The surface covered by the binder was mostly helical, with nonpolar side chains set among charged ones and an acidic loop along one edge. It belonged to a putative translation initiation inhibitor of the yjgF family, from Pseudomonadota, and the binder was an antibody Fv. All structures and binding effects described here were predicted by computation, and none was measured.

Target sequence: MYLAGQIAEDTDQDITGQTREVLGHIDCLLKEANSNKAHLLSVQIYISDMIHFPGMNAVWDSWVAEDNTPPRATVEAKLANPACLVEIVVIAAQRS

Starting antibody: VH: QVQLVESGGGLIQPGGSLRLSCAASGFTDGSGSMSWVRQAPGKGLEWVSVIWTSGTISYADSVKGRFTISRDNSKNTLYLQMNSLRAEDTAVYYCARLELFSLAMAYWGQGTLVTVSS VL: QSALTQPPSASGSPGQSVTISCTGTSSDIGGYDVVSWYQQHPGKAPKLMIYEVSKRPSGVPDRFSGSKSGNTASLTVSGLQAEDEADYYCSSLDFKSYTYVFGGGTKLTVL

Computed backbone of the complex, before any changes:
């Protein structure tokens, strides 16, 4: 199952706040699809500037499922909205 | 409802070893990120170590190489293995848990006293 | 690892406001909005009062407020009450070393 790239709606937040919101959106979408973060298969993270990596990564480290850390790639990219600091795209397995 | 209970403190001589435990109960979303924070008698709080949900670990410089944080998720228990203990390691050791998404220590145990004395 | 700088003591009369400062560096206090404040009564475990600079956990009265400017965070206790007499610690994650740091603590006395 492929989710559309997730961004924060409140872009006045710093990278830690935007990452929390994005991961919260992903939690909700996975639940709606009868899945959860323990079933992530692949994660692609886009940040607008590498200066944001430590803040994004700290929130990620506090969120990710125990014993099921998915393959993750993080790259710098120019995002469609300049106020967006992070976008996350995930692929997850569904539960039957 | 939620609870953290430390144990394993006691009196030990310099150079000795102790293992602290922190039993967690009442949490609904796994072990979470966990931390040890210590407080020497009459002194302030000093951060010791954290283990994030990802398994990433950090240590304070003062304990690096001597202390090892670990956890057993099947028992909801956090550990601190303390080796090569020194007098300056004498403190009450608190177990703390971070709230989901949070980088703040939202839940604390009552602490366990470690005394390192000749 | 460096401690954050707090005044060793602060005091106020009941009903007054007191502000406790916490000064660090651009890699901790000045980095991201992840400053927290803890209250500790004698013989008790610390309690989280403020997180993410200015947010209150459930059950913390709104007379506790937090703010940050540059590398200095502030905790303000308004409408001071006798029960507010305690030690207060600030904390942040240092994003350069990926380690936590606490302030040295401030003893708040209610006169």
């Amino acid at each position: 199952m492929y989710l559309a790239g997730q961004i924060a709606e409140d872009t006045d937040q710093d990278i830690t706040g935007q990452t929390r919101e994005v991961l919260g959106h992903i939690d909700c979408l996975l639940k709606e699809a009868n899945s959860n973060k323990a079933h992530l298969l692949s994660v692609q993270i886009y940040i607008s500037d590498m200066i944001h990596f430590p803040g994004m990564n700290a929130v990620w480290d506090s969120w990710v499922a125990e014993d099921n850390t998915p393959p993750r790639a993080t790259v710098e990219a120019k995002l469609a909205n300049p106020a967006c600091l992070v976008e996350i795209v995930v692929i997850a397995a569904q539960r039957s | 409802q939620v609870q953290l209970v430390e144990s394993g403190g006691g009196l030990i001589q310099p150079g000795g070893s102790l293992r602290l435990s922190c039993a967690a109960s009442g949490f609904t979303d796994g072990s979470g990120s966990m931390s040890w924070v210590r407080q020497a008698p009459g002194k302030g709080l000093e951060w010791v170590s954290v283990i994030w949900t990802s398994g990433t670990i950090s240590y304070a410089d003062s304990v690096k190489g001597r202390f090892t944080i670990s956890r057993d998720n099947s028992k909801n228990t956090l550990y601190l293995q303390m080796n090569s203990l020194r007098a300056e390691d004498t403190a009450v050791y608190y177990c703390a848990r971070l709230e989901l998404f949070s980088l703040a220590m939202a839940y604390w145990g009552q602490g366990t006293l470690v005394t390192v004395s000749s | 690892q460096s401690a954050l700088t707090q005044p060793p003591s602060a005091s106020g009369s009941p009903g007054q406001s007191v502000t406790i400062s916490c000064t660090g560096t651009s890699s901790d206090i000045g980095g991201y909005d992840v400053v927290s404040w803890y209250q500790q009564h004698p013989g008790k475990a610390p309690k989280l009062m403020i997180y993410e600079v200015s947010k209150r956990p459930s059950g913390v009265p709104d007379r506790f407020s937090g703010s940050k400017s540059g590398n200095t965070a502030s905790l303000t206790v308004s409408g001071l009450q006798a029960e507010d007499e305690a030690d207060y610690y600030c904390s942040s994650l240092d994003f350069k070393s990926y380690t936590y740091v606490f302030g040295g603590g401030t003893k708040l006395t209610v006169l």

Numbering runs sequentially along each chain. Antibody residues are marked heavy-chain or light-chain, and unmarked residues belong to the target.

In the starting model, heavy-chain CDR-H2 gathered around D61, while CDR-H1 and nearby framework residues engaged E66. Heavy-chain F101 lay against R20, L23 and W63. The light chain covered D14 to T16 and the helix bearing P54, G55 and A58. Each design was made from the parent sequence, meaning the best found so far, and compared with it.

Heavy-chain L100P with light-chain F95Y made the modelled interface deteriorate. The CDR-L3 phenylalanine had rested on P54 and G55, whereas tyrosine only grazed P54, perhaps because this patch poorly accommodated a hydroxyl. The CDR-H3 proline, like the leucine before it, hardly reached the target.

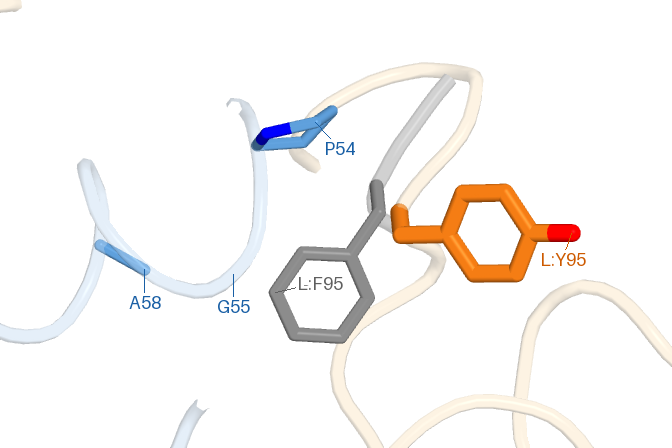
Light-chain F95Y is shown beside P54, G55 and A58, with the old side chain gray, the new one orange and target residues blue. Each close-up shows one of several predicted models, with close polar atoms joined by dashes; only those that persist from model to model count as bonds in the text.

With heavy-chain W52F/L100P, the modelled interface improved, and this design became the parent sequence. Phenylalanine kept the tryptophan's packing against D61 and S62. Nearby, heavy-chain T53 gained hydrogen bonds to the backbone of D61 and V64, and heavy-chain T56 gained one to D61, although two heavy-chain contacts with E66 were lost. The smaller ring may have let CDR-H2 settle closer, but neither substitution was tested alone.

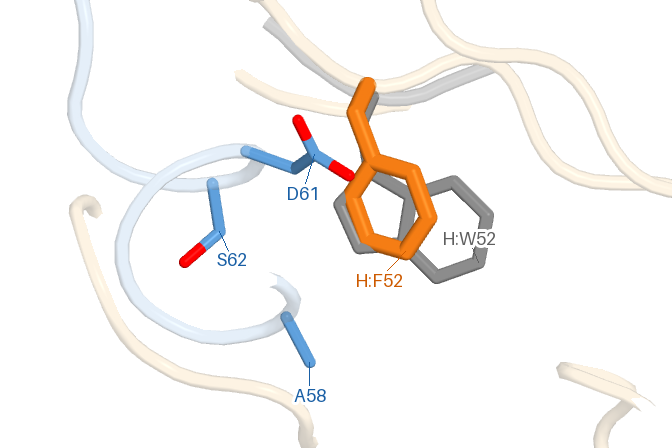
Heavy-chain W52F is shown with A58, D61 and S62.

Pairing heavy-chain L103F with light-chain F95Q caused a large deterioration in the modelled interface, leaving no reliable binding pose. The original residues had covered A58 and the P54–G55 patch, respectively. A bulkier ring may have crowded the alanine, or glutamine may have been too polar for the neighbouring patch.

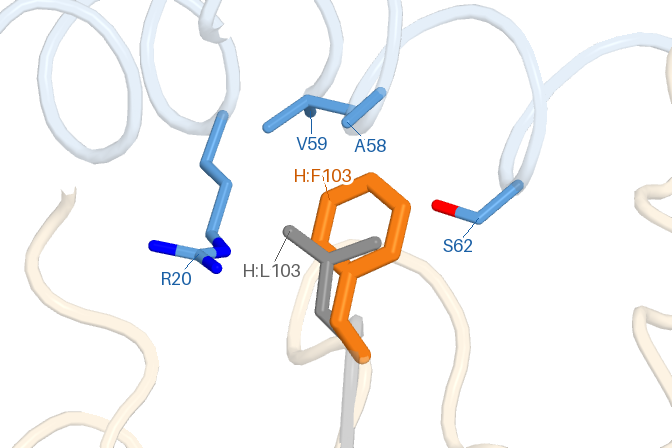
Heavy-chain L103F is overlaid on the parent pose beside R20, A58, V59 and S62.

Heavy-chain S33K and light-chain F95M together made the modelled interface deteriorate sharply. The antibody could not be placed with confidence. A long lysine may not have fitted where serine had skirted D61 and S62, despite its complementary charge, and methionine lacked the flat ring that had covered P54 and G55.

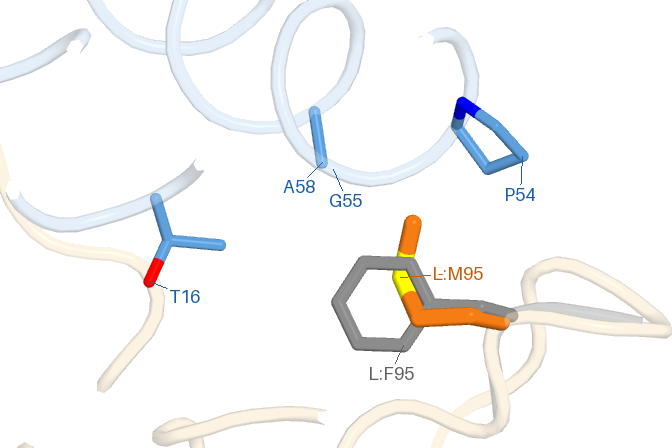
Light-chain F95M is overlaid on the parent pose near T16, P54, G55 and A58.

After heavy-chain F101Y and light-chain D33N, the modelled interface was essentially unchanged, and the parent sequence was retained. Tyrosine added packing against L23 and G24 and a hydrogen bond to D27. Asparagine preserved the contacts with D14 while removing a close approach of two negative charges. These apparently useful changes brought no net predicted gain, which the contacts did not explain.

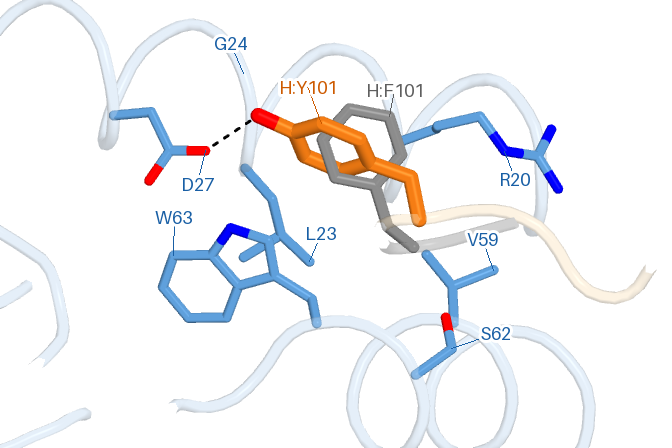
Heavy-chain F101Y is shown among R20, L23, G24, D27 and W63.

The design carrying heavy-chain S31L/F101V improved the modelled interface, and both substitutions entered the parent sequence. Valine kept the backbone hydrogen bonds to R20 and S62 and the packing against R20 and W63, and it also reached V59. Leucine bonded to E66 through its backbone, replacing the serine's hydrogen bond and packing there. Heavy-chain G32, T53 and S54 gained contacts with E66 or V64, while heavy-chain T53 and N73 each lost a hydrogen bond. A compact branched side chain may have suited the surface near V59, although the benefit could not be assigned to either substitution.

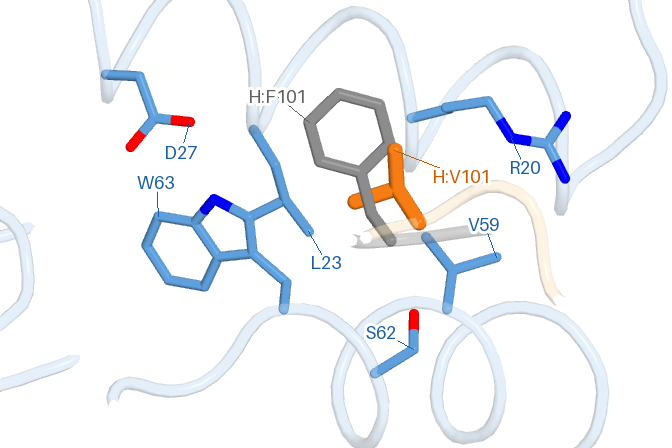
Heavy-chain F101V is shown with R20, V59, S62 and W63.

Heavy-chain S54T/L103M led to a marked deterioration of the modelled interface. Threonine kept a hydrogen bond to D61 but lost the serine's backbone-to-backbone bond, and heavy-chain T56 let go of D61. Methionine reached V59 as well as A58. The added methyl group may have disturbed the close fit of CDR-H2, though methionine could also have contributed.

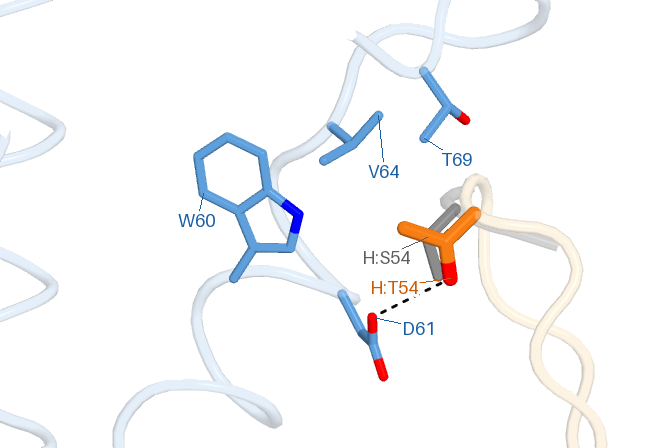
Heavy-chain S54T is shown beside W60, D61, V64 and T69.

When heavy-chain T53N/L103Y was introduced, the modelled interface deteriorated severely, and no dependable pose emerged. Threonine had bonded to the backbone of D61 and V64, a geometry that asparagine might not reproduce. Tyrosine put an aromatic ring where leucine had met A58, so crowding was again plausible.

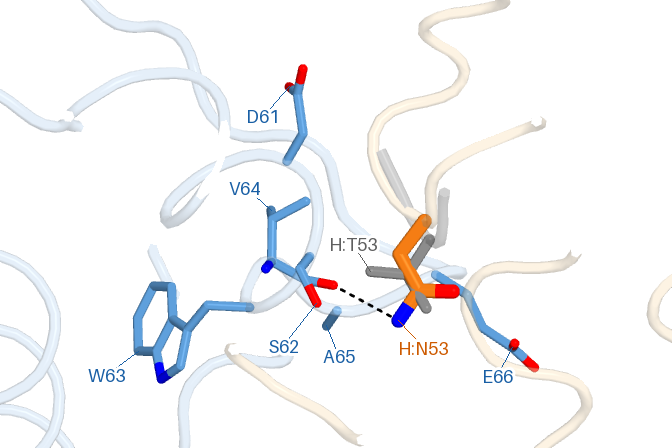
Heavy-chain T53N is shown along the target segment from D61 to E66.

With heavy-chain G30A/P100I, the modelled interface deteriorated greatly. Alanine gained packing against E66, and isoleucine only brushed S62 and W63. The losses lay elsewhere, between heavy-chain S54 and V64 and between heavy-chain T56 and D61. Because glycine and proline both have unusual backbone preferences, a change in loop shape was a possible cause.

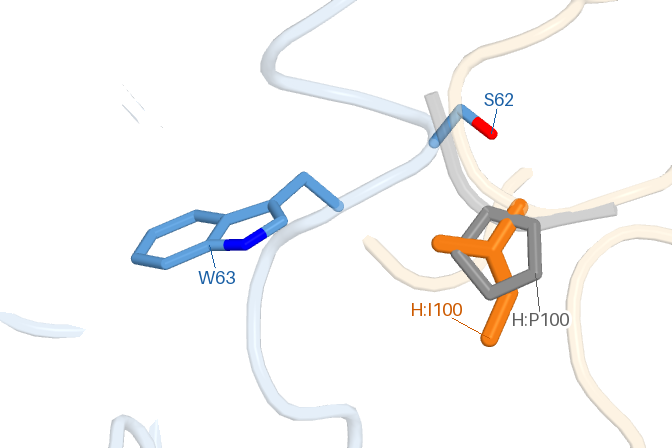
Heavy-chain P100I is shown near S62 and W63.

Heavy-chain L31H/S54K produced a large deterioration in the modelled interface, with the antibody's placement left uncertain. Lysine might seem a natural partner for D61, but the serine had fitted closely against that residue and V64. Together with the threonine result, this suggested a tight limit on size, although the histidine's effect was not separated.

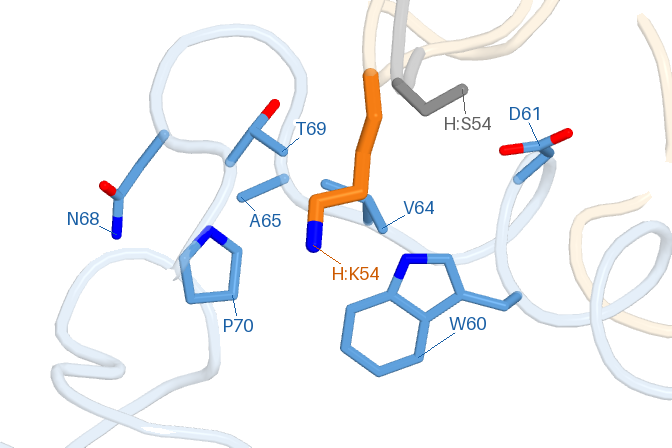
Heavy-chain S54K is overlaid on the parent pose near W60, D61, V64 and T69.

In the heavy-chain S33I/S102E design, the modelled interface deteriorated steeply. Isoleucine made firmer contact with S62, but heavy-chain S54 lost V64 and heavy-chain T56 lost D61. Glutamate stayed at the fringe of R20 and formed no salt bridge. Extra bulk against the helix may have displaced CDR-H2.

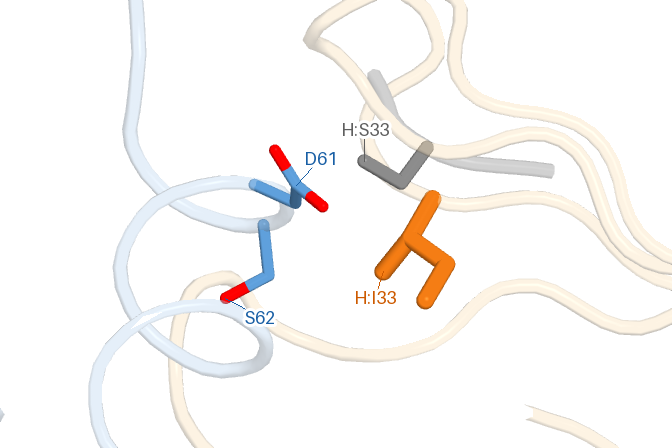
Heavy-chain S33I is shown with D61 and S62.

Heavy-chain L31F/S33G made the modelled interface deteriorate. Phenylalanine merely kept the leucine's backbone bond to E66, while glycine gave up the serine's marginal contact with D61 and S62. Heavy-chain F52 lost its packing against S62, and heavy-chain T53 traded two side-chain hydrogen bonds for a backbone bond to D61. The serine may therefore have helped to support the adjacent loop.

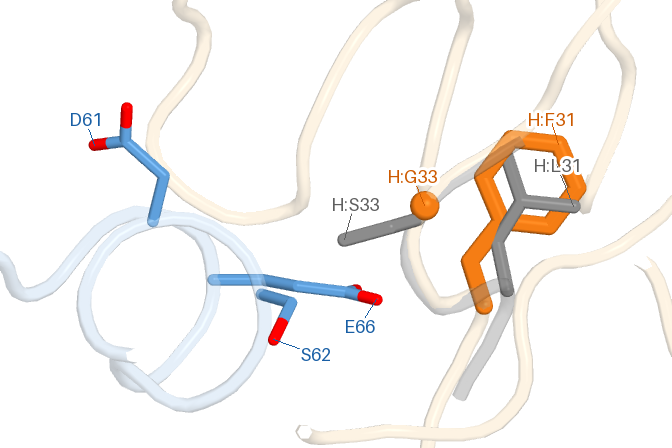
Heavy-chain L31F/S33G is shown beside D61, S62 and E66.

Following light-chain E52G/Y98R, the modelled interface deteriorated drastically, and no pose could be trusted. Glycine removed the carboxylate that had formed a salt bridge with R20. Arginine replaced a tyrosine that had both covered A58 and hydrogen-bonded to D61. Either loss could have mattered.

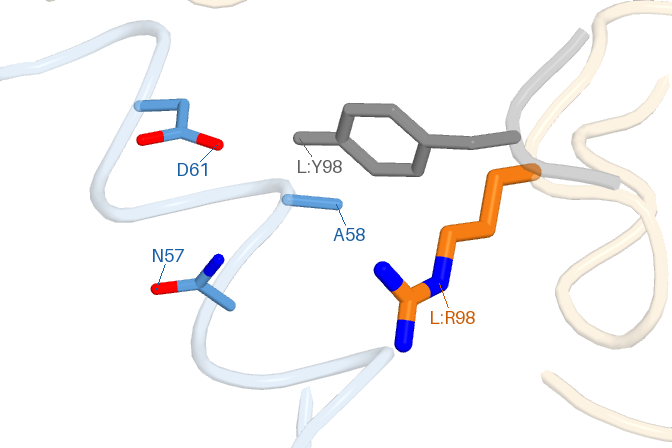
Light-chain Y98R is shown with N57, A58 and D61.

Combining heavy-chain D29E with light-chain Y98H caused the modelled interface to deteriorate. Glutamate remained peripheral, near K37 and E66. Histidine only skimmed P54, losing both the packing against A58 and the bond to D61. Its shorter side chain probably could not span the two sites as tyrosine had.

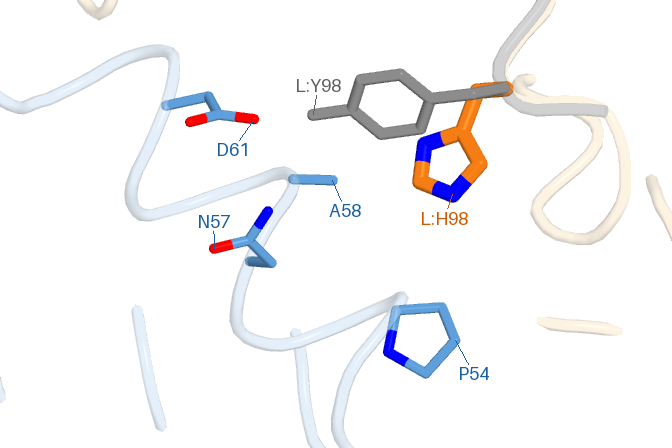
Light-chain Y98H is shown near P54, N57, A58 and D61.

With heavy-chain L31E and light-chain Y32M, the modelled interface deteriorated. Glutamate gained a salt bridge to K37, but the CDR-H1 backbone bonds to E66 disappeared. Methionine retained T16 and G55 while losing the tyrosine's packing against D14 and I15 and its hydrogen bond to the I51 backbone. The new charge pair apparently did not repay these losses.

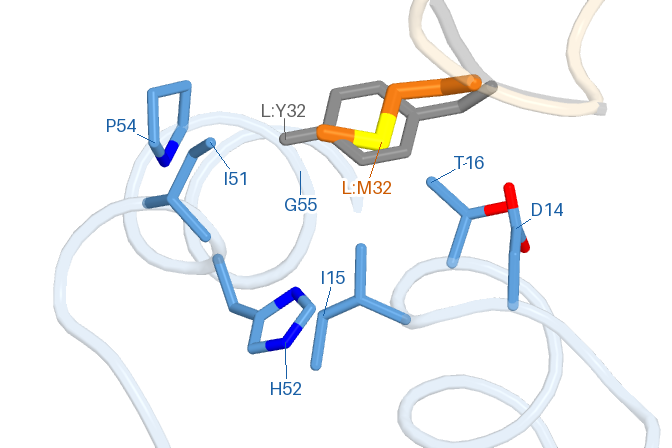
Light-chain Y32M is shown among D14, I15, T16, I51 and G55.

Heavy-chain G32R/V101T brought a deterioration of the modelled interface. Arginine bonded to the backbone of S62, W63 and V64 but placed its positive charge near K37, and heavy-chain T53 lost its side-chain bonds to D61 and V64. Threonine reproduced the valine's contacts, though with a hydroxyl near nonpolar V59 and W63. Repulsion or the burial of a polar group could have been responsible.

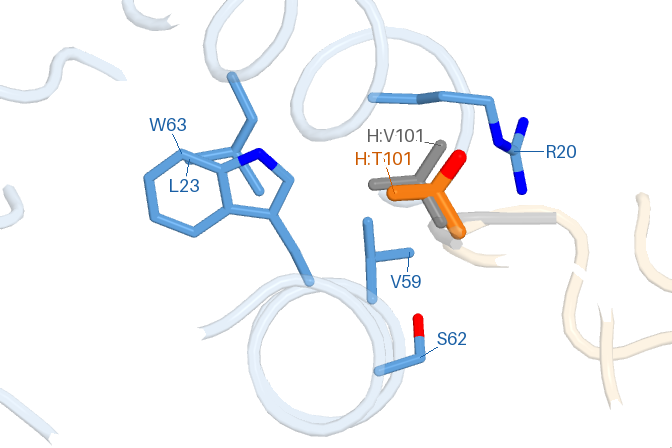
Heavy-chain V101T is shown with R20, L23, V59, S62 and W63.

Heavy-chain T53H together with light-chain Y32Q made the modelled interface deteriorate sharply, leaving the pose unresolved. Histidine was probably too large to mimic threonine against the target backbone, and glutamine lacked the broad ring that had covered D14 to T16 and G55.

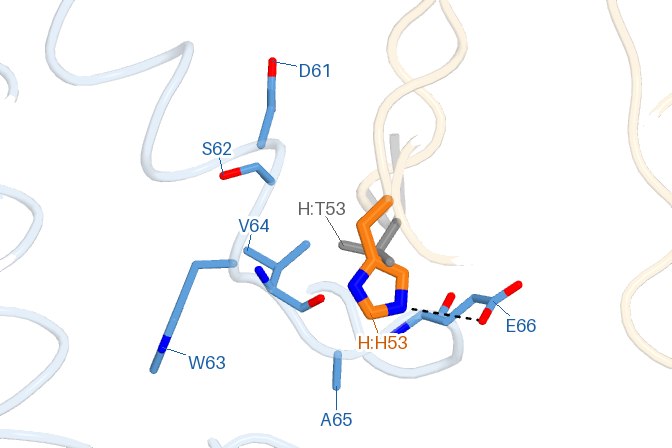
Heavy-chain T53H is shown alongside target residues D61 to E66.

The best design overall carried heavy-chain S31L/W52F/L100P/F101V and an unchanged light chain. Its modelled interface was greatly improved over the start and was predicted with confidence.

Final antibody: VH: QVQLVESGGGLIQPGGSLRLSCAASGFTDGLGSMSWVRQAPGKGLEWVSVIFTSGTISYADSVKGRFTISRDNSKNTLYLQMNSLRAEDTAVYYCARLEPVSLAMAYWGQGTLVTVSS VL: QSALTQPPSASGSPGQSVTISCTGTSSDIGGYDVVSWYQQHPGKAPKLMIYEVSKRPSGVPDRFSGSKSGNTASLTVSGLQAEDEADYYCSSLDFKSYTYVFGGGTKLTVL

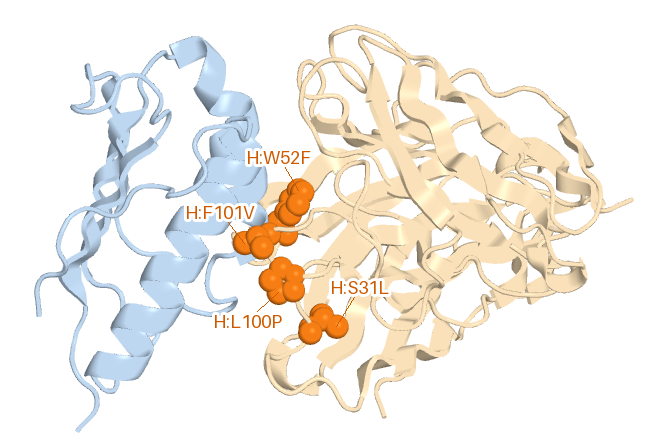
The whole final complex is shown with the target pale blue, the binder pale orange and the side chains that differ from the start as orange spheres.

Taken together, the predictions favored a close ring of hydrogen bonds around D61, supplied by the small hydroxyl side chains of heavy-chain T53, S54 and T56 and by light-chain Y98, with heavy-chain F52 packed alongside. E66 was held by the backbone of heavy-chain L31 and G32 and by a salt bridge from heavy-chain R71. The helical face was best served by aliphatic residues, heavy-chain V101 against R20, V59 and W63 and heavy-chain L103 against A58, with acidic light-chain E52 paired to R20. The favored designs also kept the aromatic light-chain Y32 and F95 over the surface around T16, P54 and G55.

Because substitutions came in pairs, preferences at single positions remained inferences. Within that limit, the predictions favored keeping heavy-chain G30, G32, S33 and P100, which may have shaped the loops. They argued against enlarging heavy-chain positions 33, 53, 54 and 103, against replacing the contacting light-chain aromatics, and against adding a charge at the expense of a close existing fit.